Walking through a series of antibody variants against a DUF1398 domain protein

The target is a DUF1398 domain-containing protein from Thiotrichales, and the chain used here may be only one domain of it. DUF stands for "domain of unknown function".

Target sequence: MDQTLIQQVSNATLAGTMSFPEVVGHLLKAGVDFYYVDYLTRQKTFYHHTDESVTTTIHYVDLPSVPAQLDKVNLKAIILDSQVNHQTYEAFTRRAMQAGTVGYFAFLTGRRVVYWGRDGESHIEYFPD

The site combines several kinds of surface. Two helical stretches, one running from F20 to K29 and the other from V73 to V84, supply greasy residues such as F20, P21, V24, L80 and V84, with charged E22 and K76 among them. Strand residues R111, V113, E125 and Y126 lie at the site too, and loops contribute T17 to S19, N85, H86 and the F127, P128, D129 segment. A binder therefore meets oily patches with charges and exposed backbone close by.

The binder is an antibody Fv, made of a heavy variable domain (VH) and a light variable domain (VL). Residues are numbered sequentially along each chain, not by an antibody scheme. Everything below, structures and outcomes alike, was computed; none of it was measured in a laboratory.

Starting design: VH: QVQLVQSGGGVVQPGRSLKLSCLASGYEDDYLAINWVKQRPGRGLEWIGRIIFVNADTHYNQDFKDRFTISRDKSKNTLYLQMNSLRPEDTAVYYCARLYWFAFADWGQGTLVTVSS VL: DIQMTQSPSTLSASVGDRVTITCKASENVDSYLSWYQQKPGKAPKLLIYGAFLLRTGVPSRFSGSGSGTDFTLTISSLQPDDFATYYCGQSYKKNITFGQGTKVEVK

Predicted starting complex, target first:
């Protein structure tokens, strides 16, 4: 995996200068099969199909607590809002955490994003098919 | 798989009104951003506006805002384009399309509107 | 509004040719750029979203590149099914705009 490219993409994501489709494209080029964003540990872990991994950090300050329940209605509204408006990754992160999201998997080869909450409830967003 | 089936077109005289329909199906929830796009014969694509199906929130291209209105009826799973004070330059194919992942992922088949005296 | 300018307006090509279409935005759109294929009498079809990503089912001979203001659609080896009109579109701002189109026709 191209560790330098992964760090650059992660930095651009956090800075709000790269769209999610563009992030997906660059990460696939870097050899990423899937990655996990862990809002509680504030880490992102990127996996190659050979199980090699790269970890980067989420350096936002004062992130909100994650409630006990995943509010799927609010989460879906937040995701739709990001698609019809230009929302920064920081704003999305804070809103997703406030809606009860503890993290998400982005399955780049599997073409889906899985958001989940503390009690194991989940929401799946598929890539366009 | 989201499907968009259009109806309501035809030939109308200048100054008259016409209401186009777009029936949406195959979606799992009401979180749809449905857009209307105009294409004049032999010309490119022109965005008219969009509606968020769940709450009817709209946003328009200013060139169309004075004469065109986008609406929906949740009980019929249908989006509408109301076109008023029609002019010959409104002669076009009109598409409804779903915005998903920042792109028009799903398109209706198009509805022809002909404005002639 | 963001103006989208495609080049060329018309392109004559033969099966097997490498085809390149460019799209220029009047201001930065990051990668909020998509490519569509349209055949006569048919609705446009999404080919590429996020400037780079192929939609499921789009042949690998199609590729997209660029960021910011300058974007390219490439067909590595033109096939008979690829004679069509191609449009770029930006969704960076709420007011969505399209390029004027590029017609790819038989030489």
């Amino acid at each position: 995996m191209d560790q330098t490219l992964i760090q650059q993409v992660s930095n651009a994501t956090l800075a709000g200068t790269m769209s999610f489709p563009e992030v997906v494209g660059h990460l696939l080029k870097a050899g990423v099969d899937f990655y996990y964003v862990d809002y509680l540990t504030r880490q992102k872990t990127f996996y190659h199909h050979t199980d090699e991994s790269v970890t980067t950090t989420i350096h936002y300050v004062d992130l909100p607590s994650v409630p006990a329940q995943l509010d799927k209605v609010n989460l879906k509204a937040i995701i739709l809002d990001s698609q019809v408006n230009h929302q920064t990754y920081e704003a999305f992160t804070r809103r997703a955490m406030q809606a009860g999201t503890v993290g998400y998997f982005a399955f780049l080869t599997g073409r889906r994003v899985v958001y989940w909450g503390r009690d194991g409830e989940s929401h799946i967003e598929y890539f366009p098919d | 798989q989201v499907q968009l089936v259009q109806s309501g077109g035809g030939v109308v005289q200048p100054g008259r009104s016409l209401k186009l329909s777009c029936l949406a199906s195959g979606y799992e929830d009401d979180y749809l951003a449905i857009n209307w796009v105009k294409q004049r014969p032999g010309r490119g694509l022109e965005w008219i506006g969009r509606i968020i199906f769940v709450n009817a929130d709209t946003h328009y291209n200013q060139d169309f805002k004075d004469r065109f209105t986008i609406s929906r009826d949740k009980s019929k799973n249908t989006l509408y384009l109301q076109m008023n004070s029609l002019r010959p330059e409104d002669t076009a194919v009109y598409y409804c399309a779903r915005l998903y992942w920042f792109a028009f992922a799903d398109w209706g088949q198009g509805t022809l509107v002909t404005v002639s005296s | 509004d963001i103006q989208m300018t495609q080049s060329p307006s018309t392109l004559s090509a033969s099966v097997g040719d490498r085809v390149t279409i460019t799209c220029k935005a009047s201001e930065n759109v990051d990668s909020y750029l998509s490519w569509y294929q349209q055949k006569p009498g048919k609705a446009p079809k999404l080919l590429i979203y996020g400037a780079f990503l192929l939609r499921t089912g789009v042949p690998s001979r199609f590729s997209g590149s660029g960021s910011g203001t300058d974007f390219t659609l490439t067909i590595s080896s033109l096939q008979p099914d690829d004679f069509a009109t191609y449009y770029c579109g930006q969704s960076y701002k709420k007011n969505i705009t399209f390029g004027q189109g590029t017609k790819v026709e038989v030489k």

In the starting model, VH D29 formed a salt bridge with target K76, and VH Y31 and I52 lay against the second helical stretch. In CDR-H3, VH Y100, W101 and F102 covered target F20, P21, S82, Q83 and the E125 to P128 segment. On the light chain, S31 and Y32 sat near S19, E22 and H86; Y49, F52 and L53 met P21, E22 and V24; R55 and T56 reached D129, P128 and R111; and Y92 and K94 touched H86 and N85.

The first variant carried the VL mutation S31I, in CDR-L1. The serine hydrogen-bonded to target S19 and E22 and rested against E22. Scoring of S31I against the target placed it far below the starting design in predicted affinity, so the starting design remained the reference. The isoleucine lay against target S19, P21 and E22 without the serine's hydrogen bonds, and VL D30 now sat close to E22, which has the same charge. VH Y31, VL Y49 and VL Y92 also lost contacts with L80, P21 and H86. The likely problem is a bulkier, greasy side chain crowded beside a charged glutamate.

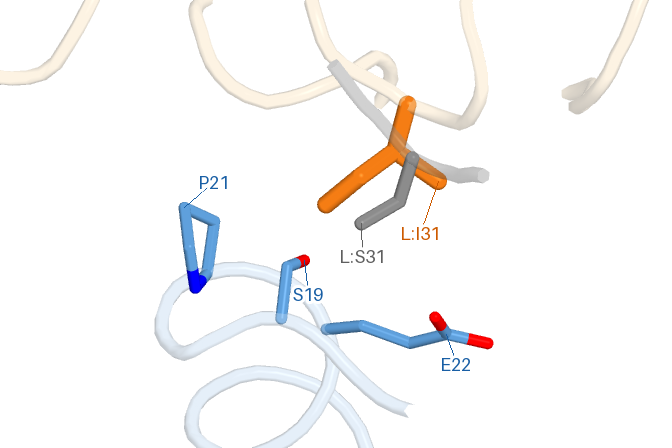
Close-up of VL S31I with target S19, P21 and E22; the old side chain is gray, the new one orange and the target's residues blue. Each close-up shows one of several predicted models, with close polar atoms joined by dashes; the text counts only contacts that most of the models share.

Next came the VH mutation W101Y, in CDR-H3. The tryptophan lay against target F20, P21, F127 and P128, its backbone hydrogen-bonded to Q83, and its side chain hydrogen-bonded to the backbone of Y126. In the W101Y variant, predicted recognition of the target was much poorer than in the starting design, which again stayed in place. The tyrosine still met F20, F127 and P128, and now Y126 as well, but contact with P21 and both hydrogen bonds were gone. VL S31 also lost its contacts with S19 and E22. Tyrosine is aromatic too, but smaller, so it probably fills this greasy area less completely.

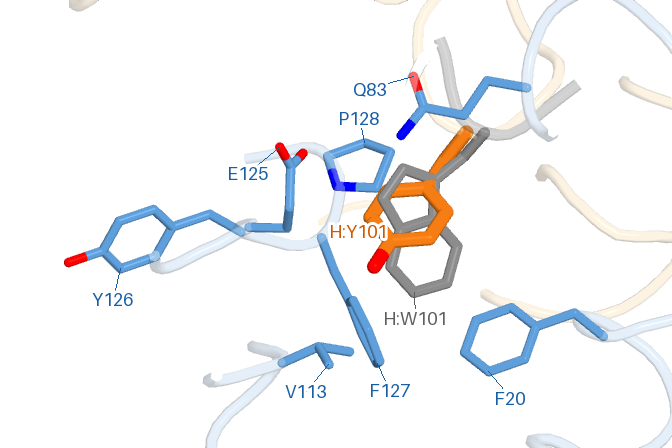
Close-up of VH W101Y with target F20, Q83, V113, E125, Y126, F127 and P128.

The third variant was VH L32F, in CDR-H1, where the leucine made only slight contact with target L80. In silico, the L32F variant's predicted affinity improved over the starting design, and L32F was carried forward in the best design so far. The phenylalanine touched L80 as lightly as the leucine had. Elsewhere, VH Y31 lost its hydrogen bond to the backbone of V73, and VL Y49 no longer rested against P21. These contacts do not explain the gain.

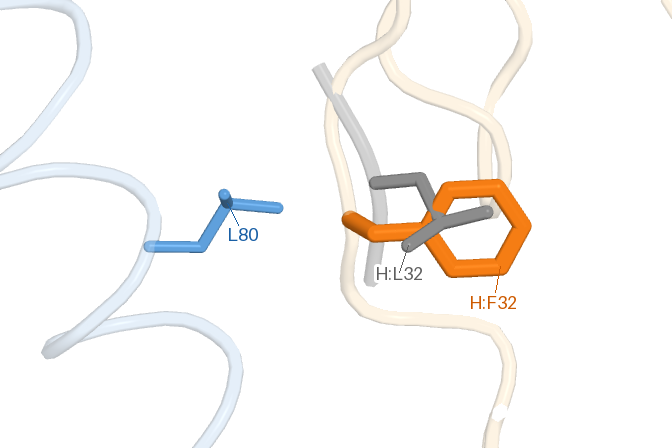
Close-up of VH L32F with target L80.

VL position 31 was then changed again, this time as S31G. In the best design so far, the serine rested against target E22 but no longer held the hydrogen bonds seen at the start. Grafting S31G onto that design was predicted to improve its grip on the target, so the glycine was kept alongside VH L32F. The glycine's backbone hydrogen-bonded to S19, VH W101 and VL Y49 both packed against P21, and VL F52 reached H26. A plausible reason is size: with no side chain, glycine leaves its neighbors more room.

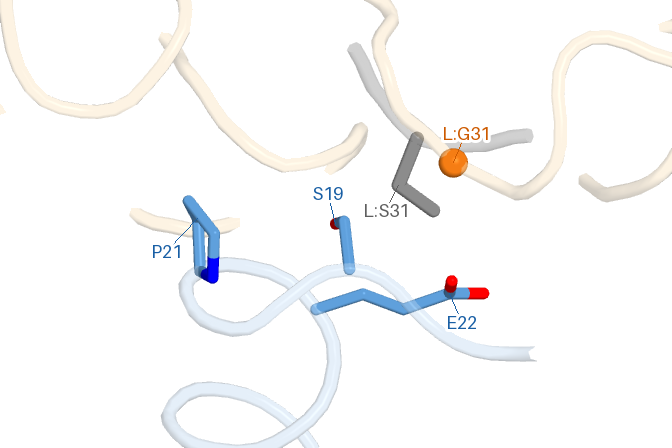
Close-up of VL S31G with target S19, P21 and E22.

The VH mutation F102V returned to CDR-H3. The phenylalanine lay against target P21, S82, Q83 and H86. The summary for F102V was a predicted setback relative to the best design so far, which stayed as it was. The valine kept only P21. VH Y100 picked up contact with Q83, but VH W101 lost its hydrogen bond to the backbone of Y126, and VL S91 and K94 lost theirs to H86 and N85. Valine is smaller and not aromatic, so it likely covers too little of this surface.

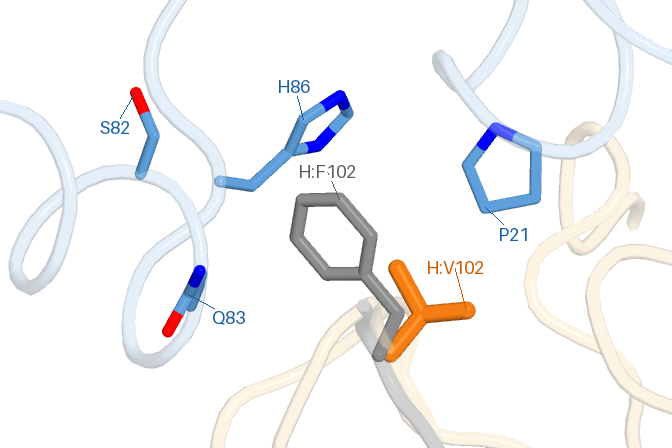
Close-up of VH F102V with target P21, S82, Q83 and H86.

Another VL mutation at position 31 followed, G31R. The glycine's one listed contact was its backbone hydrogen bond to target S19. The G31R variant was predicted to be a far weaker binder than the best design so far, so the glycine stayed. The arginine lay against E22, but the bond to S19 disappeared, as did the contacts of VH W101 and VL Y49 with P21 and of VL F52 with H26. Opposite charges might have been expected to help here, yet the model showed no salt bridge. The inference that fits isoleucine as well as arginine is that a bulky side chain is poorly accommodated at this position.

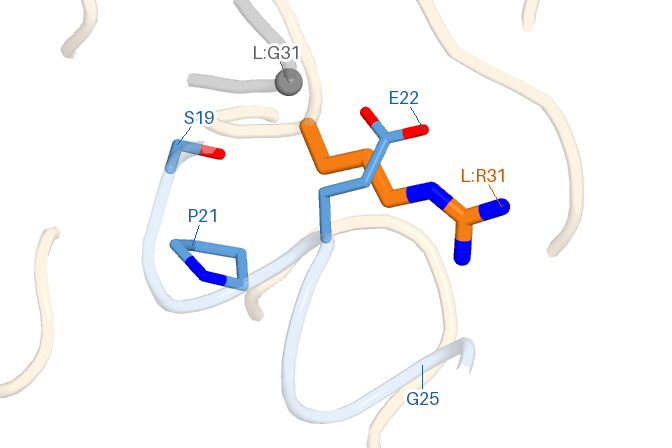
Close-up of VL G31R with target S19, P21, E22 and G25.

In CDR-L3, the VL mutation Y92K replaced a tyrosine whose backbone hydrogen-bonded to target H86. Scoring of Y92K against the target placed it level with the best design so far in predicted affinity, and the tyrosine was retained. The lysine made only faint contact with H86. Since a large aromatic and a flexible charged side chain scored alike, this position probably contributes little through its side chain.

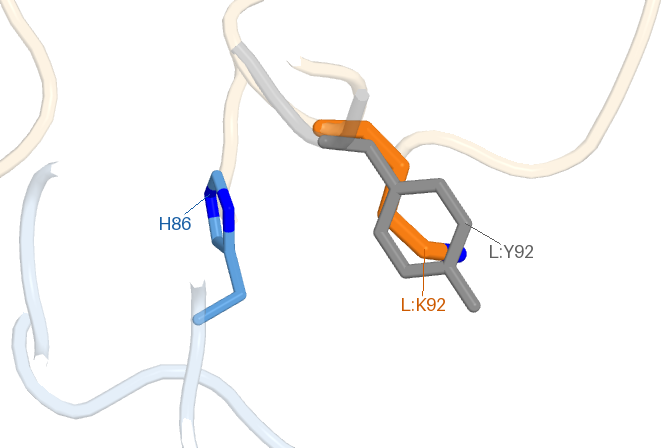
Close-up of VL Y92K with target H86.

The next variant carried the VL mutation D30Y, in CDR-L1. The aspartate came only lightly near target T17, M18, S19 and E22. In the D30Y variant, predicted recognition of the target was equal to that of the best design so far, and the mutation was not adopted at this stage. The tyrosine packed against T17, and its backbone bonded to that of S19. VH R50 gained a hydrogen bond to N85 and VH L99 a contact with V84, while VL Y92 lost its backbone bond to H86. More contacts, then, did not bring a better prediction, and the contacts do not say why.

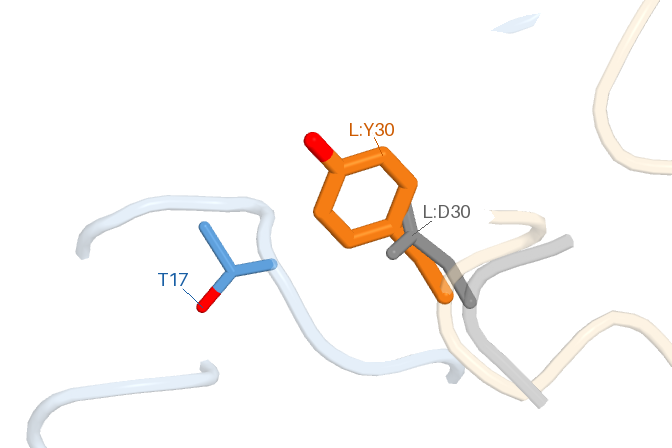
Close-up of VL D30Y with target T17.

D30Y then appeared in company, as the VL triple mutation D30Y/A51V/K94Y. The aspartate still made only light contact, A51 in CDR-L2 had no steady contact with the target, and K94 in CDR-L3 hydrogen-bonded to and rested against target N85. In silico, the triple variant's predicted affinity improved over the best design so far, and all three mutations were carried forward. Tyrosine 30 made the same contacts with T17 and S19 as before, V51 came only faintly near E22, and the side chain of Y94 hydrogen-bonded to the backbone of V84. VH R50 again bonded to N85. D30Y alone had been neutral, so the gain presumably needed A51V, K94Y or the combination, but no variant separates them.

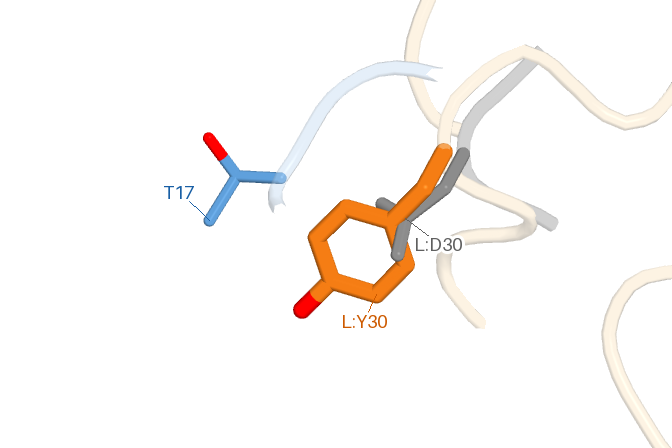
Close-up of VL D30Y, from the D30Y/A51V/K94Y variant, with target T17.

The tenth variant joined VH R50L/W101V with VL G31H. Before the change, VH R50 in CDR-H2 hydrogen-bonded to target N85; VH W101 covered F20, P21, Y126, F127 and P128 and bonded to Q83 and the backbone of Y126; and the backbone of VL G31 bonded to S19 and E22. Grafting these three mutations onto the best design so far was predicted to loosen its grip on the target severely, and none was kept. L50 moved against V84, V101 retained only P128, and H31 bonded to and packed on E22. VL Y30 lost its contacts with T17 and S19. The blame cannot be divided, though the loss of a large aromatic at VH 101 and added bulk at VL 31 both match earlier setbacks.

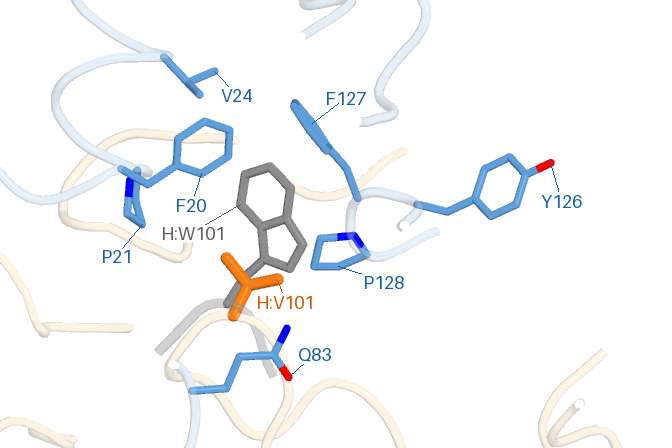
Close-up of VH W101V, from the R50L/W101V/G31H variant, with target F20, P21, V24, Q83, Y126, F127 and P128.

The VH mutation Y100Q tested the neighboring CDR-H3 position. The tyrosine hydrogen-bonded to target E125 and to the backbone of Y126, and lay against P128. The summary for Y100Q was a predicted neutral change, and the tyrosine stayed. Glutamine kept the bond to the Y126 backbone and the contact with P128 but lost the bond to E125, while VH W101 gained contact with V24. Glutamine is also polar, which may be enough for the contacts that matter here.

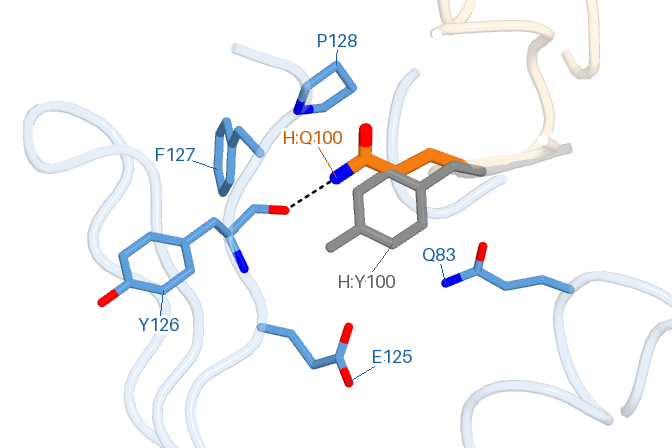
Close-up of VH Y100Q with target Q83, E125, Y126, F127 and P128.

Another triple variant combined VH R50S with VL Y30W/L53I. Here VH R50 bonded to target N85, VL Y30 met T17 and S19, and VL L53 in CDR-L2 lay against P21, V24 and G25. The R50S/Y30W/L53I variant was predicted to be a weaker binder than the best design so far, which was left unchanged. S50 had no steady contact, and W30 kept T17 but lost the backbone bond to S19. I53 touched the same three residues as the leucine, and VL Y49 gained a hydrogen bond to R111. The lost polar contacts may have contributed, but the three mutations cannot be told apart.

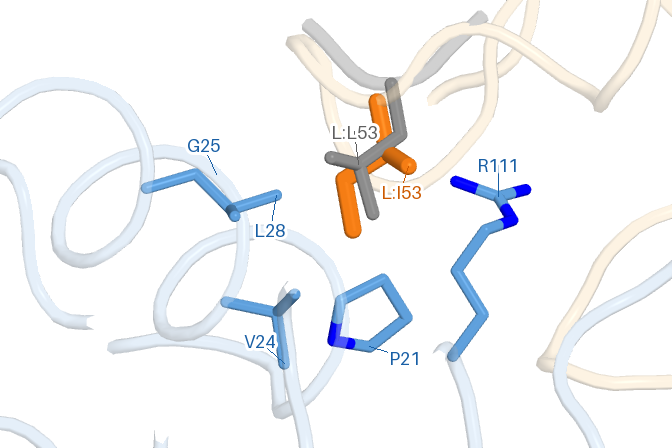
Close-up of VL L53I, from the R50S/Y30W/L53I variant, with target P21, V24, G25, L28 and R111.

Three light-chain aromatics changed together in VL Y32F/F52L/Y94F. Y32 lay against target S19; F52 lay against E22, G25, H26 and K29; and the side chain of Y94 bonded to the backbone of V84. Scoring of Y32F/F52L/Y94F against the target placed it level with the best design so far in predicted affinity, so the original three residues stayed. F32 touched S19 and H86, L52 lost only K29, and F94 made faint contact with V84 and N85 without the hydrogen bond. VL Y49 gained a bond to R111, while VL L53 lost contact with G25. The greasy character of the replacements may suit this area, though a neutral total could hide opposing effects.

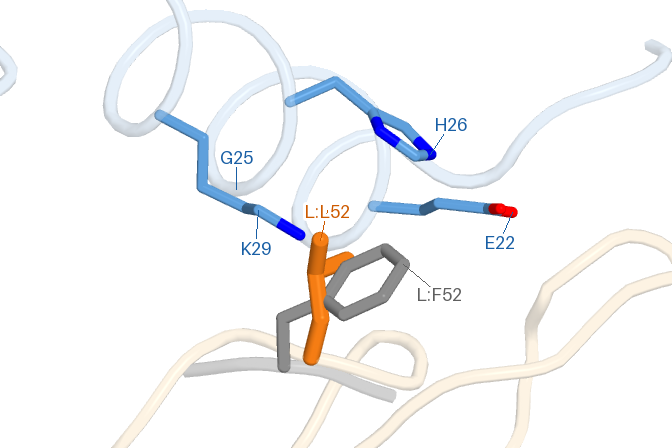
Close-up of VL F52L, from the Y32F/F52L/Y94F variant, with target E22, G25, H26 and K29.

The VH mutation L99R, in CDR-H3, replaced a leucine that made only light contact with target Q83 and V84. In the L99R variant, predicted recognition of the target was poorer than in the best design so far, and the leucine was kept. The arginine's side chain hydrogen-bonded to the backbone of Q83, so the listed contacts alone would not have suggested a loss. One possible cause is the cost of placing a charge where a greasy side chain had been.

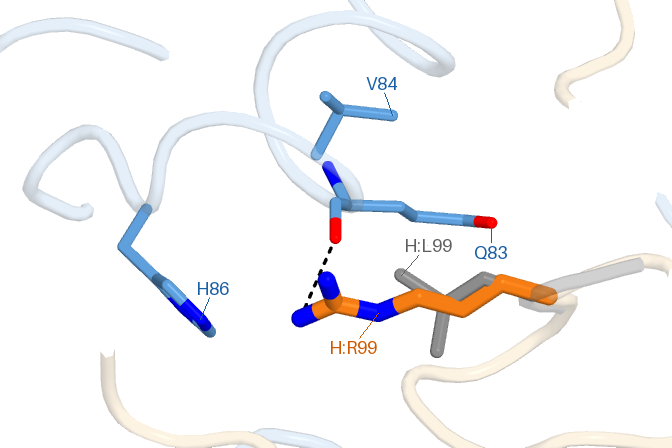
Close-up of VH L99R with target Q83, V84 and H86.

The VL mutation Y30R revisited CDR-L1, where the tyrosine packed against target T17 and its backbone bonded to that of S19. In silico, the Y30R variant's predicted affinity was on par with the best design so far, and the tyrosine remained. Arginine preserved both contacts, while VL F52 lost its contact with K29. The position seems to accept either long side chain, aromatic or charged.

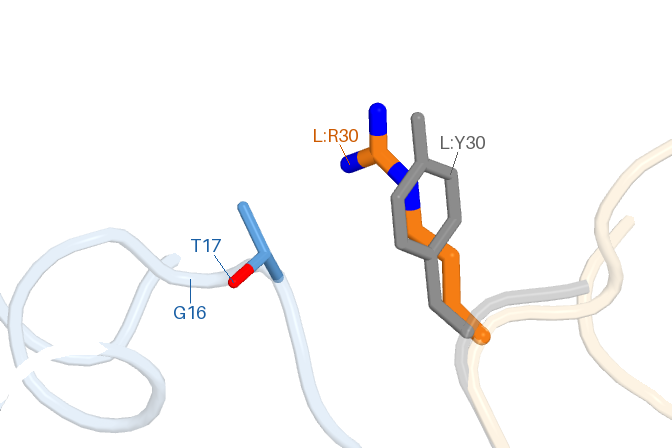
Close-up of VL Y30R with target G16 and T17.

That ended the series. The overall best was the design carrying VH L32F and VL D30Y/S31G/A51V/K94Y, and it was predicted to bind far better than the starting design.

Final design: VH: QVQLVQSGGGVVQPGRSLKLSCLASGYEDDYFAINWVKQRPGRGLEWIGRIIFVNADTHYNQDFKDRFTISRDKSKNTLYLQMNSLRPEDTAVYYCARLYWFAFADWGQGTLVTVSS VL: DIQMTQSPSTLSASVGDRVTITCKASENVYGYLSWYQQKPGKAPKLLIYGVFLLRTGVPSRFSGSGSGTDFTLTISSLQPDDFATYYCGQSYKYNITFGQGTKVEVK

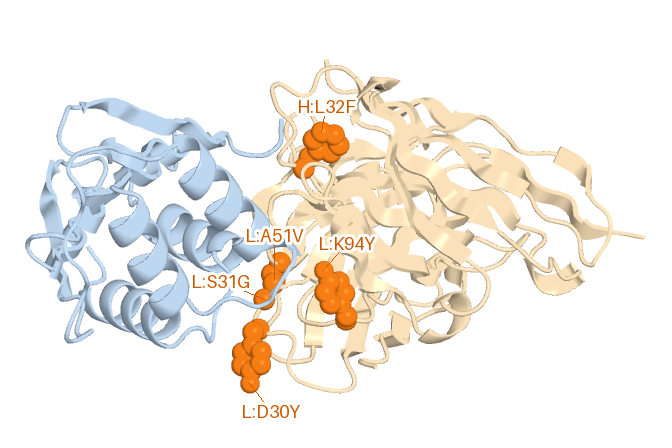
The whole final complex, with the target in pale blue, the binder in pale orange, and the side chains that differ from the start shown as orange spheres.

What does this target want from a binder? The predictions favor a large aromatic core in CDR-H3. Tryptophan at VH 101 faces F20, P21 and the Y126 to P128 segment; tyrosine alone scored far worse, and valine was part of a combination that did too. Phenylalanine at VH 102, over P21, S82 and Q83, was preferred to valine. Beside them, VH 99 favored leucine over arginine, while VH 100 tolerated tyrosine or glutamine.

At VL 31, near S19 and E22, the predictions favor the smallest residue. Glycine surpassed serine, isoleucine and arginine each scored far worse, and histidine appeared in a failing combination. Bulk is the thing to avoid there, even when its charge looks complementary to E22.

Other positions give softer guidance. VH 32 favored phenylalanine over leucine for reasons the contacts do not show. VL 30 was forgiving, with aspartate, tyrosine and arginine level in single changes, and VL 92 accepted tyrosine or lysine. Both variants lacking VH R50, which bonds to N85, scored worse, but always with other mutations present, so keeping it is only a cautious choice. The same doubt covers VL L53, whose isoleucine replacement was never tried alone. Greasy residues at VL 32, 52 and 94 were acceptable as a set, and the benefit of VL A51V and K94Y is known only from their combination with D30Y.

Finally, VH D29, which pairs with K76, VH Y31 and I52 on the second helical stretch, and VL Y49, R55 and T56 near P128, D129 and R111 were never varied. Their contacts make them reasonable to keep, but their importance remains untested even in the computation.